The target is acyl carrier protein from Actinomycetota.

Target sequence: MSDINLTDSTTVLATLTEVIEEIAGPRSVAITREAAFDADLGLDSLTMVEIIVVAEERFDIKIPDSAFAEMTTVGEAVDFITESVKAAKASA

Starting nanobody, numbered sequentially along the chain: QVQLQESGGGSVQPGGSLTLSCAASGYTPDIIMIGWFRQAPGKENEGVAAILPRKDLITYADSVKGRFTISRDNAKDTVYLRMNSLKPEDTAIYYCASRVFIRRSRRVYSYWGQGTQVTVSS

In silico complex, binder last:
């Protein structure tokens, strides 16, 4: 059984990177915490919604539209996801 | 596994209307997204409109808002794109696409139709 630590932000970044590439294909620039979804990664709003829905399934969390609207960079998404995964596990 | 078949493309004058249909067949248990993408000559593929059932959400590209409407007939496994007020800039090959999440593998699989041409010119 896989024992991936989804409360670790480095693991979250790697997993989110996989999701981005599954949905949008390989990016021409590195997917780092500092990368902007639109400006650096070229992801449009429809693609971003798709990525968020898949991330919710992959991480087994909910990402409210209000939180998503505030996310400009990969790092912001990683931080939100990391905290959401921690909160979900604490409630289980 | 999932097969998508588009229809309804054609040529219209600016300001005209078309409705595209996308019939889905095959097994589709956990649809993340079903929608429409387009590719104009020499340009990258762009999302046009999508239904995301898990979020109870319909989304549109900014360039088509107010002009295009996506809908789904679940009884017939068919998704429609009604396109009004068409502009020359809407000329493209339109693709139906579906993304499915498979929980066992924890992977997303994407299925694409063959495309249908929409041409808007006077």
């Amino acid at each position: 059984m896989s024992d991936i630590n989804l409360t670790d932000s480095t693991t979250v970044l790697a997993t989110l990177t996989e999701v981005i590439e599954e949905i949008a294909g390989p990016r021409s620039v590195a997917i780092t915490r500092e990368a902007a979804f639109d400006a650096d990664l070229g992801l449009d709003s429809l693609t971003m919604v798709e990525i968020i829905v898949v991330a919710e399934e992959r991480f087994d969390i909910k990402i409210p539209d209000s939180a998503f609207a505030e996310m400009t960079t990969v790092g912001e998404a990683v931080d939100f996801i990391t905290e959401s995964v921690k909160a979900a596990k604490a409630s289980a | 596994q999932v097969q998508l078949q588009e229809s309804g493309g054609g040529s219209v004058q600016p300001g005209g209307s078309l409705t595209l249909s996308c019939a889905a067949s095959g097994y589709t248990p956990d649809i993340i997204m079903i929608g429409w993408f387009r590719q104009a000559p020499g340009k990258e593929n762009e999302g046009v409109a999508a239904i995301l059932p898990r979020k109870d959400l319909i989304t549109y590209a900014d360039s088509v808002k107010g002009r295009f409407t996506i809908s789904r007939d679940n009884a017939k496994d068919t998704v429609y794109l009604r396109m009004n007020s068409l502009k020359p800039e809407d000329t493209a090959i339109y693709y139906c696409a579906s993304r499915v999440f498979i929980r066992r593998s924890r992977r997303v699989y994407s299925y694409w139709g063959q495309g249908t041409q929409v041409t808007v010119s006077s």

All structures and binding effects here are predicted by computation, not measured in a laboratory.

Would M33R/R107H strengthen the starting nanobody's grip on the target?

Result: No, predicted binding stays roughly where it was. In CDR1, M33 lies against target E50, and arginine adds a salt bridge to that contact. In CDR3, position 107 remains peripheral. The pose shifts, however, and binder R106 loses its hydrogen bond to the backbone of target R58, so gains and losses may cancel. The starting design remains the reference.

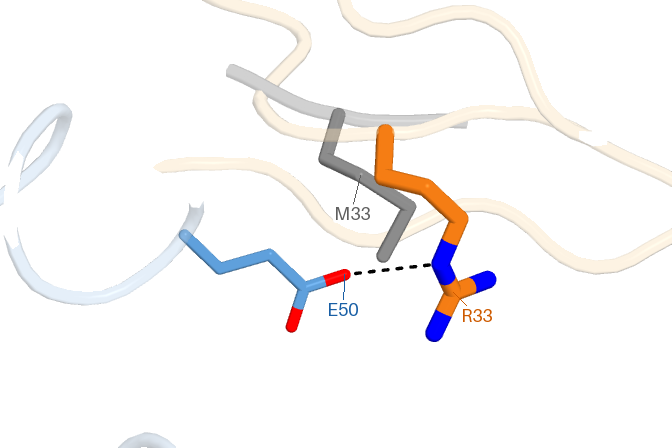
M33R beside target E50, with the old side chain gray, the new one orange and target residues blue. Dashes in these pictures mark polar contacts in a single prediction; the text goes by what most predictions agree on, which may be fewer bonds.

How does R99N/F101Q bind compared with the reference?

Result: It is predicted to bind more weakly. In CDR3, R99 forms a salt bridge with target E50, packs against target I23 and hydrogen-bonds to its backbone, while F101 rests on target E57. The mutant cannot be placed reliably, but losing either the charge or the ring could explain the drop.

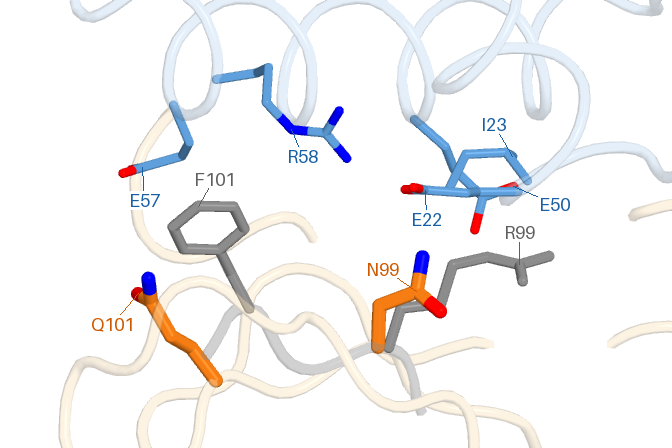
R99N/F101Q laid onto the reference pose, near target I23, E50 and E57.

Can we order M33Q/L57I without worrying about losing binding?

Result: No, binding likely drops. M33 covers target E50, whereas L57 in CDR2 only grazes target V49. Both replacements are modest in size, and with no dependable pose, the contacts do not explain the loss.

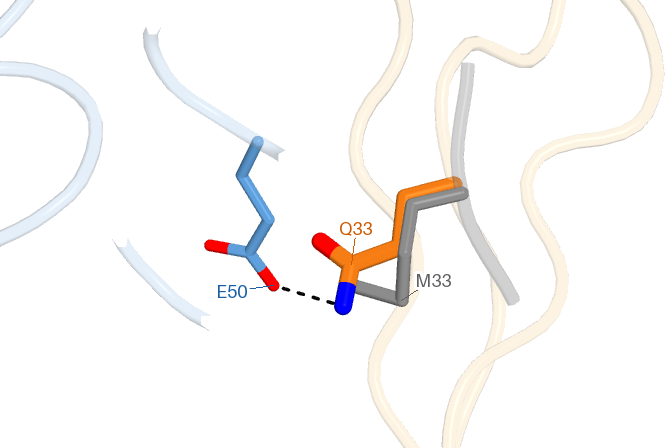
M33Q next to target E50.

Does binding drop with I32V/R103Y?

Result: Yes, it is predicted to drop, and the pose becomes uncertain. I32 in CDR1 packs against target V53, which the shorter valine may reach less well. R103 in CDR3 only brushes target E57, but its charge could still help near an acidic surface.

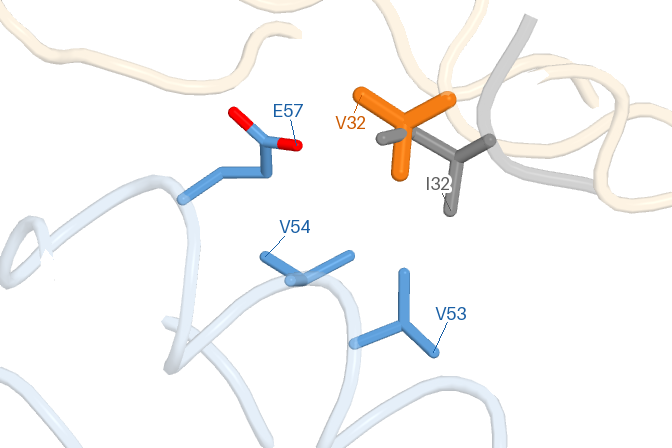
I32V with target V53, V54 and E57.

Does K55E/F101Y hold the target more tightly?

Result: Seemingly not; its modelled grip loosens. K55 in CDR2 lies on target V53, pairs with target E56 and hydrogen-bonds to the backbone of target I63. Glutamate would face a like charge and cannot donate that bond. It is a likelier cause than the hydroxyl added at 101, though no clear pose confirms this.

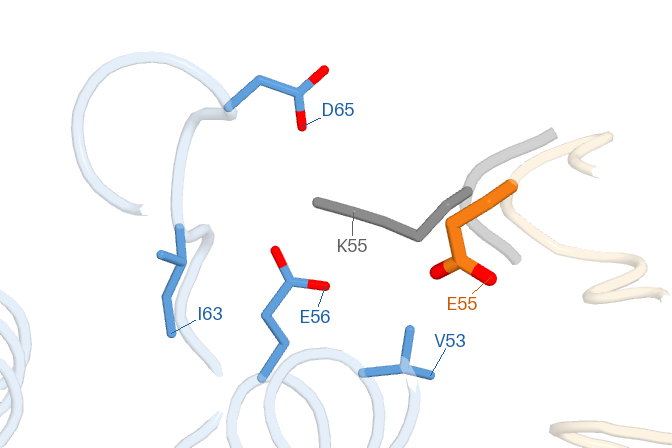
K55E among target V53, E56, I63 and D65.

Suppose we are considering R54W/V108M: does it bind better or worse than the reference?

Result: Worse; predicted binding falls. R54 in CDR2 forms a salt bridge with target E57, which tryptophan cannot do. V108 in CDR3 sits against target V54, where a long, flexible methionine may fit poorly. The mutant's placement is unresolved.

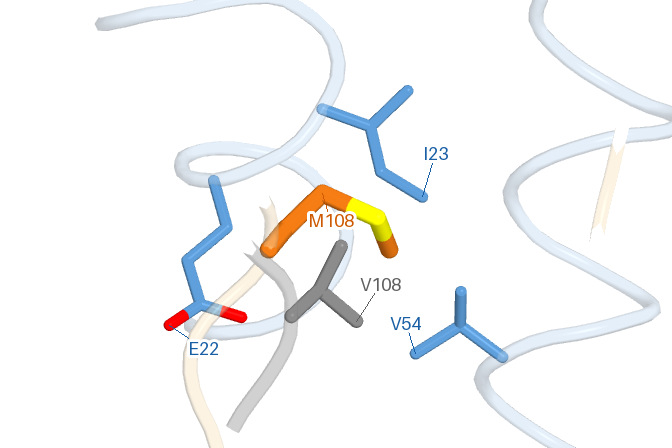
V108M near target E22, I23 and V54.

Would R99E/R103N strengthen the grip?

Result: No, it is expected to weaken it, and no trustworthy pose emerges. Glutamate replaces the partner of target E50 with a like charge, while asparagine removes a positive charge near target E57. Both plausibly reduce attraction to this acidic face.

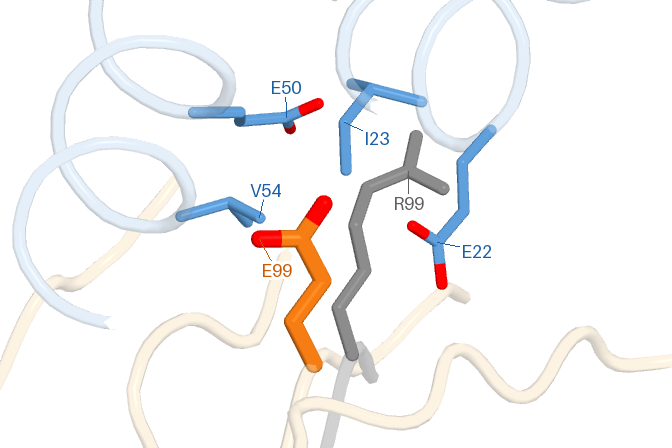
R99E with target E22, I23, E50 and V54.

How does R54Y/R99D compare with the reference?

Result: Its computed binding is weaker, with no settled pose. The original arginines pair with target E57 and E50, respectively. Neither replacement can form those salt bridges, and aspartate may also repel E50.

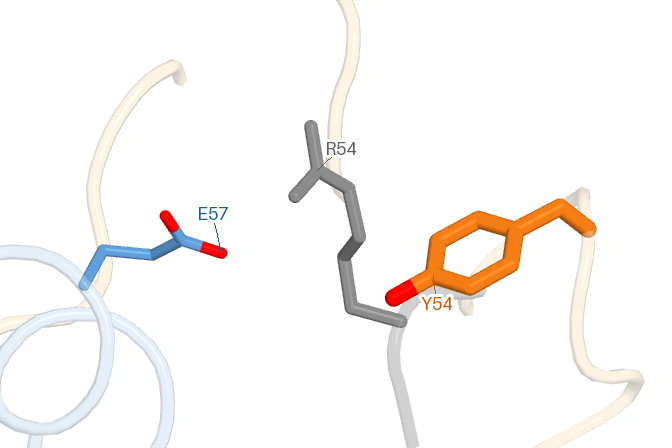
R54Y laid onto the reference pose, beside target E57.

Can we order I32L/P53I without risking binding?

Result: Yes, binding is expected to hold steady. Leucine keeps the contact of I32 with target V53 and also reaches target V54 and E57. Binder position 53, in CDR2, makes no lasting contact as proline or isoleucine. The broader packing brings no net gain, so the pair is not kept.

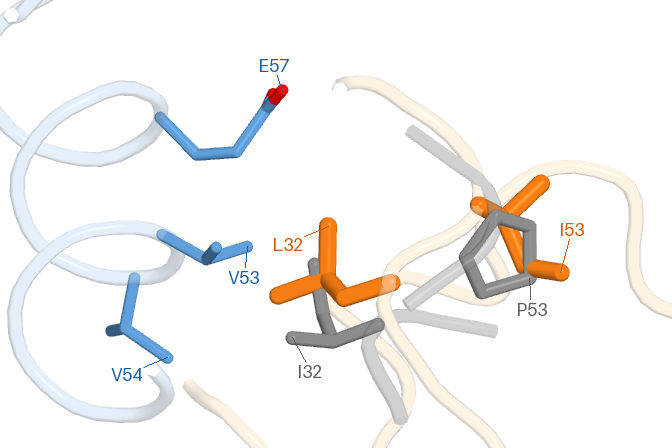
I32L/P53I with target V53, V54 and E57.

Does R99A/R107T cost us binding?

Result: Yes, predicted binding drops, and the pose is unreliable. Alanine lacks the reach and charge with which R99 engages target I23 and E50. Since R107 only skims target E22 and R58, position 99 is the stronger suspect.

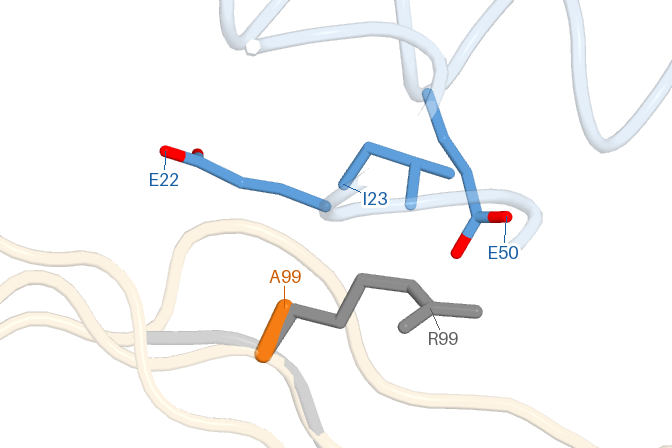
R99A laid onto the reference pose, near target E22, I23 and E50.

Does R106E/V108H cling more tightly?

Result: Seemingly not; the predicted hold is looser. R106 in CDR3 packs against target R58 and hydrogen-bonds with it. Glutamate brings negative charge near target E57, and histidine puts a polar ring where valine meets target V54. Without a credible pose, either could be responsible.

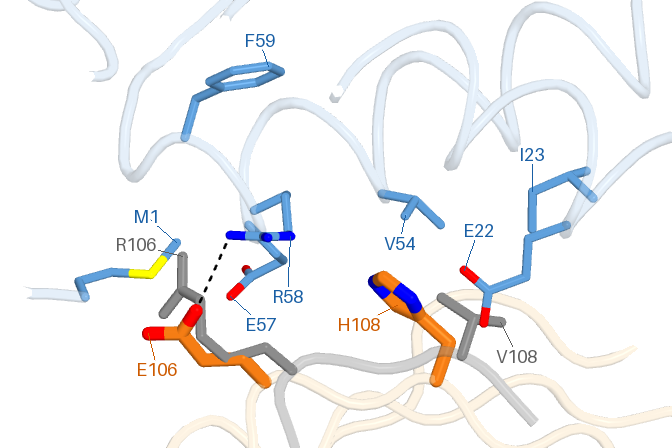
R106E/V108H with target E22, I23, V54, E57 and R58.

Is L57G/R99L a better or worse binder than the reference?

Result: Worse, by prediction, and its position on the target is uncertain. Glycine removes a light touch on target V49 and may loosen CDR2. Leucine at 99 could still pack, but offers neither the salt bridge to target E50 nor the hydrogen bond to target I23. Hydrophobic bulk seems a poor substitute here.

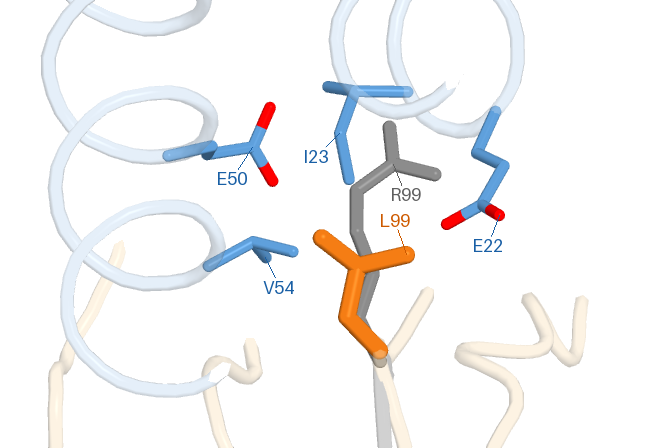
R99L laid onto the reference pose, among target E22, I23, E50 and V54.

Would R103I/R106Q improve the grip?

Result: No, the computed grip weakens. R103 lies near target E57, and R106 against target R58. Removing both charges may reduce attraction to the acidic target, but the mutant lacks a convincing pose and the cause stays open.

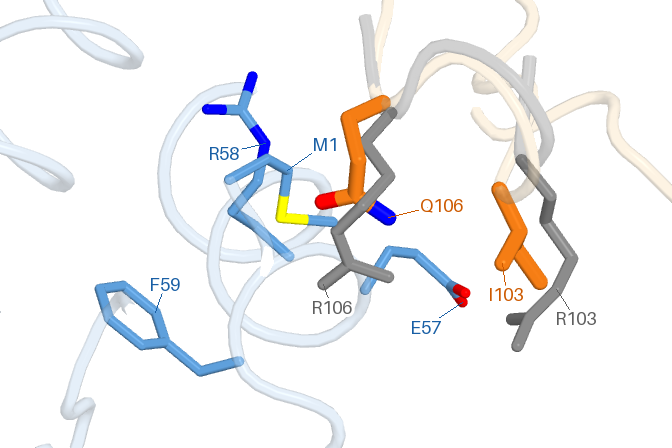
R103I/R106Q near target E57, R58 and F59.

How does L52N/L57M bind relative to the reference?

Result: It is predicted to bind about as well. In CDR2, L52 packs on target V49 and V53, and asparagine keeps only V49. Methionine at 57 reaches target F68, while binder K55 gains a salt bridge with target D65. These changes may offset each other, and the reference stands.

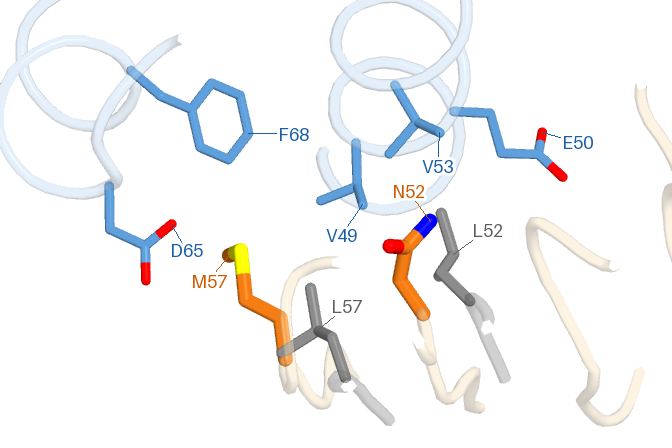
L52N/L57M with target V49, V53, D65 and F68.

Can we order I32L/L52R and count on keeping binding?

Result: No, binding is expected to fall, with no well-defined pose. I32L was tolerated alongside P53I, which points toward L52R. A long, charged side chain probably suits the hydrophobic patch at target V49 and V53 poorly.

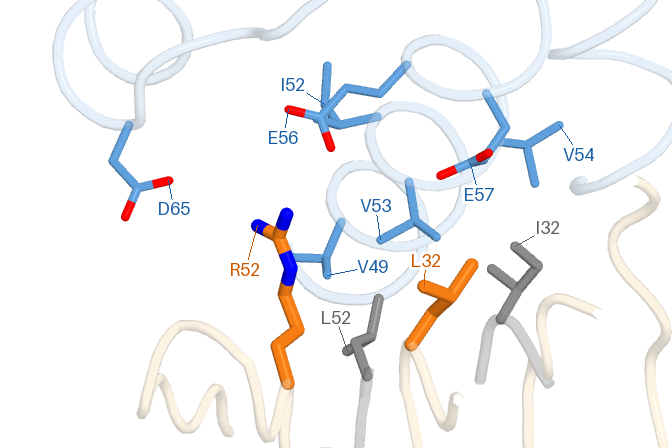
I32L/L52R with target V49, V53, V54 and E57.

Does binding fall with F101L/V108D?

Result: Yes, modelled binding falls, and the placement is doubtful. Leucine removes the ring that lies on target E57. Aspartate puts a charge against hydrophobic target V54 and near acidic target E22, which is probably unfavorable.

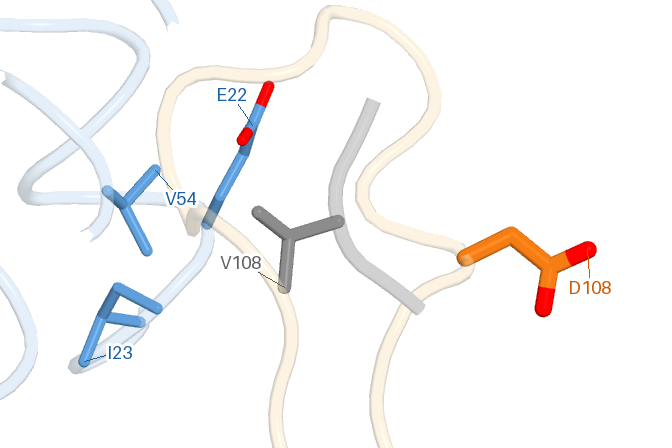
V108D laid onto the reference pose, near target E22, I23 and V54.

Does L52F/R106L hold on more tightly?

Result: Seemingly yes; predicted binding improves. Phenylalanine gives up target V53 but spreads across target L46, V49 and E50. Leucine at 106 packs on target E57 and keeps the hydrogen bond from its own backbone to target R58, so arginine is not essential there.

Elsewhere, binder R54 settles on target V53, K55 pairs with target D65 and L57 packs on target V49, while T59 leaves target L46. Better packing is a plausible explanation, though neither mutation can take the credit alone. This mutant becomes the reference.

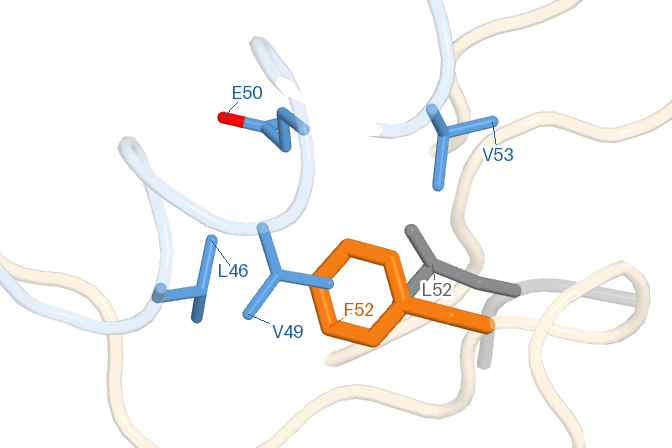
L52F with target L46, V49, E50 and V53.

Does F52L/R54G bind better or worse than this new reference?

Result: Much worse; predicted binding drops sharply. Leucine keeps target V49 and E50 but loses L46. Glycine gives up both the packing on target V53 and the salt bridge with target E57. Binder R103 now pairs with E57, apparently without making up the difference. Since earlier designs also had leucine at 52, losing R54 probably contributes heavily. The reference is unchanged.

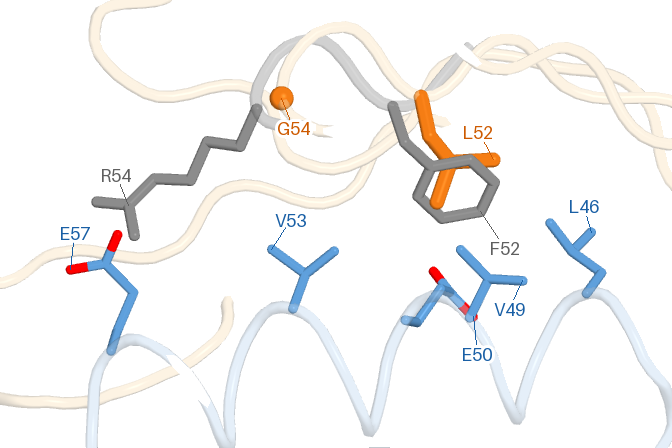
F52L/R54G with target L46, V49, E50, V53 and E57.

Would R107N/V108I strengthen the grip?

Result: Yes, it is predicted to strengthen binding. Asparagine drops the faint contacts of R107 with target E22 and R58. In the reference, V108 packs on target E22, I23 and V54, and its backbone hydrogen-bonds to E22. Isoleucine retains only the packing on E22 and V54. The contacts do not explain the gain, although a slightly larger branched side chain may fit more snugly. Both mutations are kept.

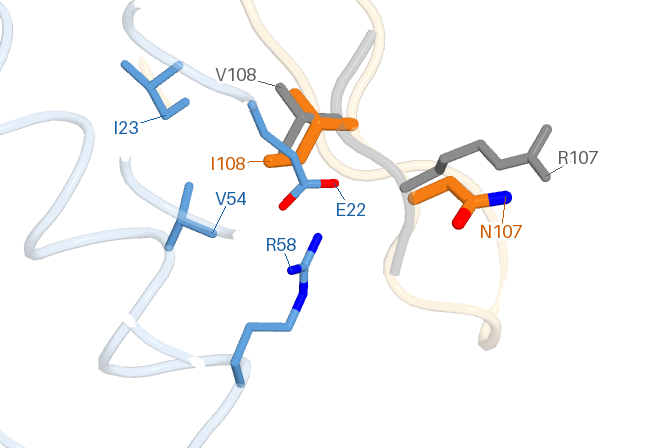
R107N/V108I with target E22, I23, V54 and R58.

The best design overall carries L52F/R106L/R107N/V108I. It is predicted to bind far better than the start, with moderate confidence in the modelled interface.

Final sequence: QVQLQESGGGSVQPGGSLTLSCAASGYTPDIIMIGWFRQAPGKENEGVAAIFPRKDLITYADSVKGRFTISRDNAKDTVYLRMNSLKPEDTAIYYCASRVFIRRSLNIYSYWGQGTQVTVSS

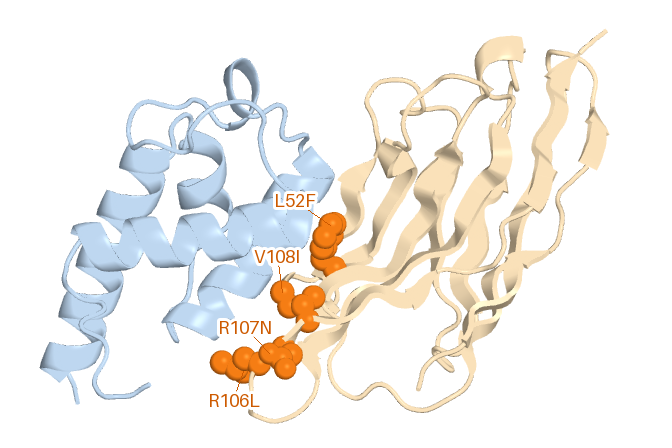
The final complex, with the target pale blue, the binder pale orange and the side chains that differ from the start as orange spheres.

What, then, does this target want from a binder? The predictions favor hydrophobic cover for its helical patch at L46, V49, V53 and V54. Binder F52 supplies an aromatic ring, supported by I32, F37, A50, L57 and F101, with branched I108 against target V54 and L106 along target E57.

They also favor positive side chains that meet the surrounding acids: binder R99 for target E50, R54 for target E57, and K55 for target E56 and D65. R99 and K55 also hydrogen-bond to the target's backbone. Every mutant replacing one of these three fares worse, though each carries a second mutation.

The predictions argue against acidic residues at binder positions 55, 99, 106 and 108, arginine at 52, and methionine or histidine at 108. Extra positive charge is no guarantee of improvement: the mutant with a new salt bridge at 33 only matches the start, and the best design does without the arginines at 106 and 107.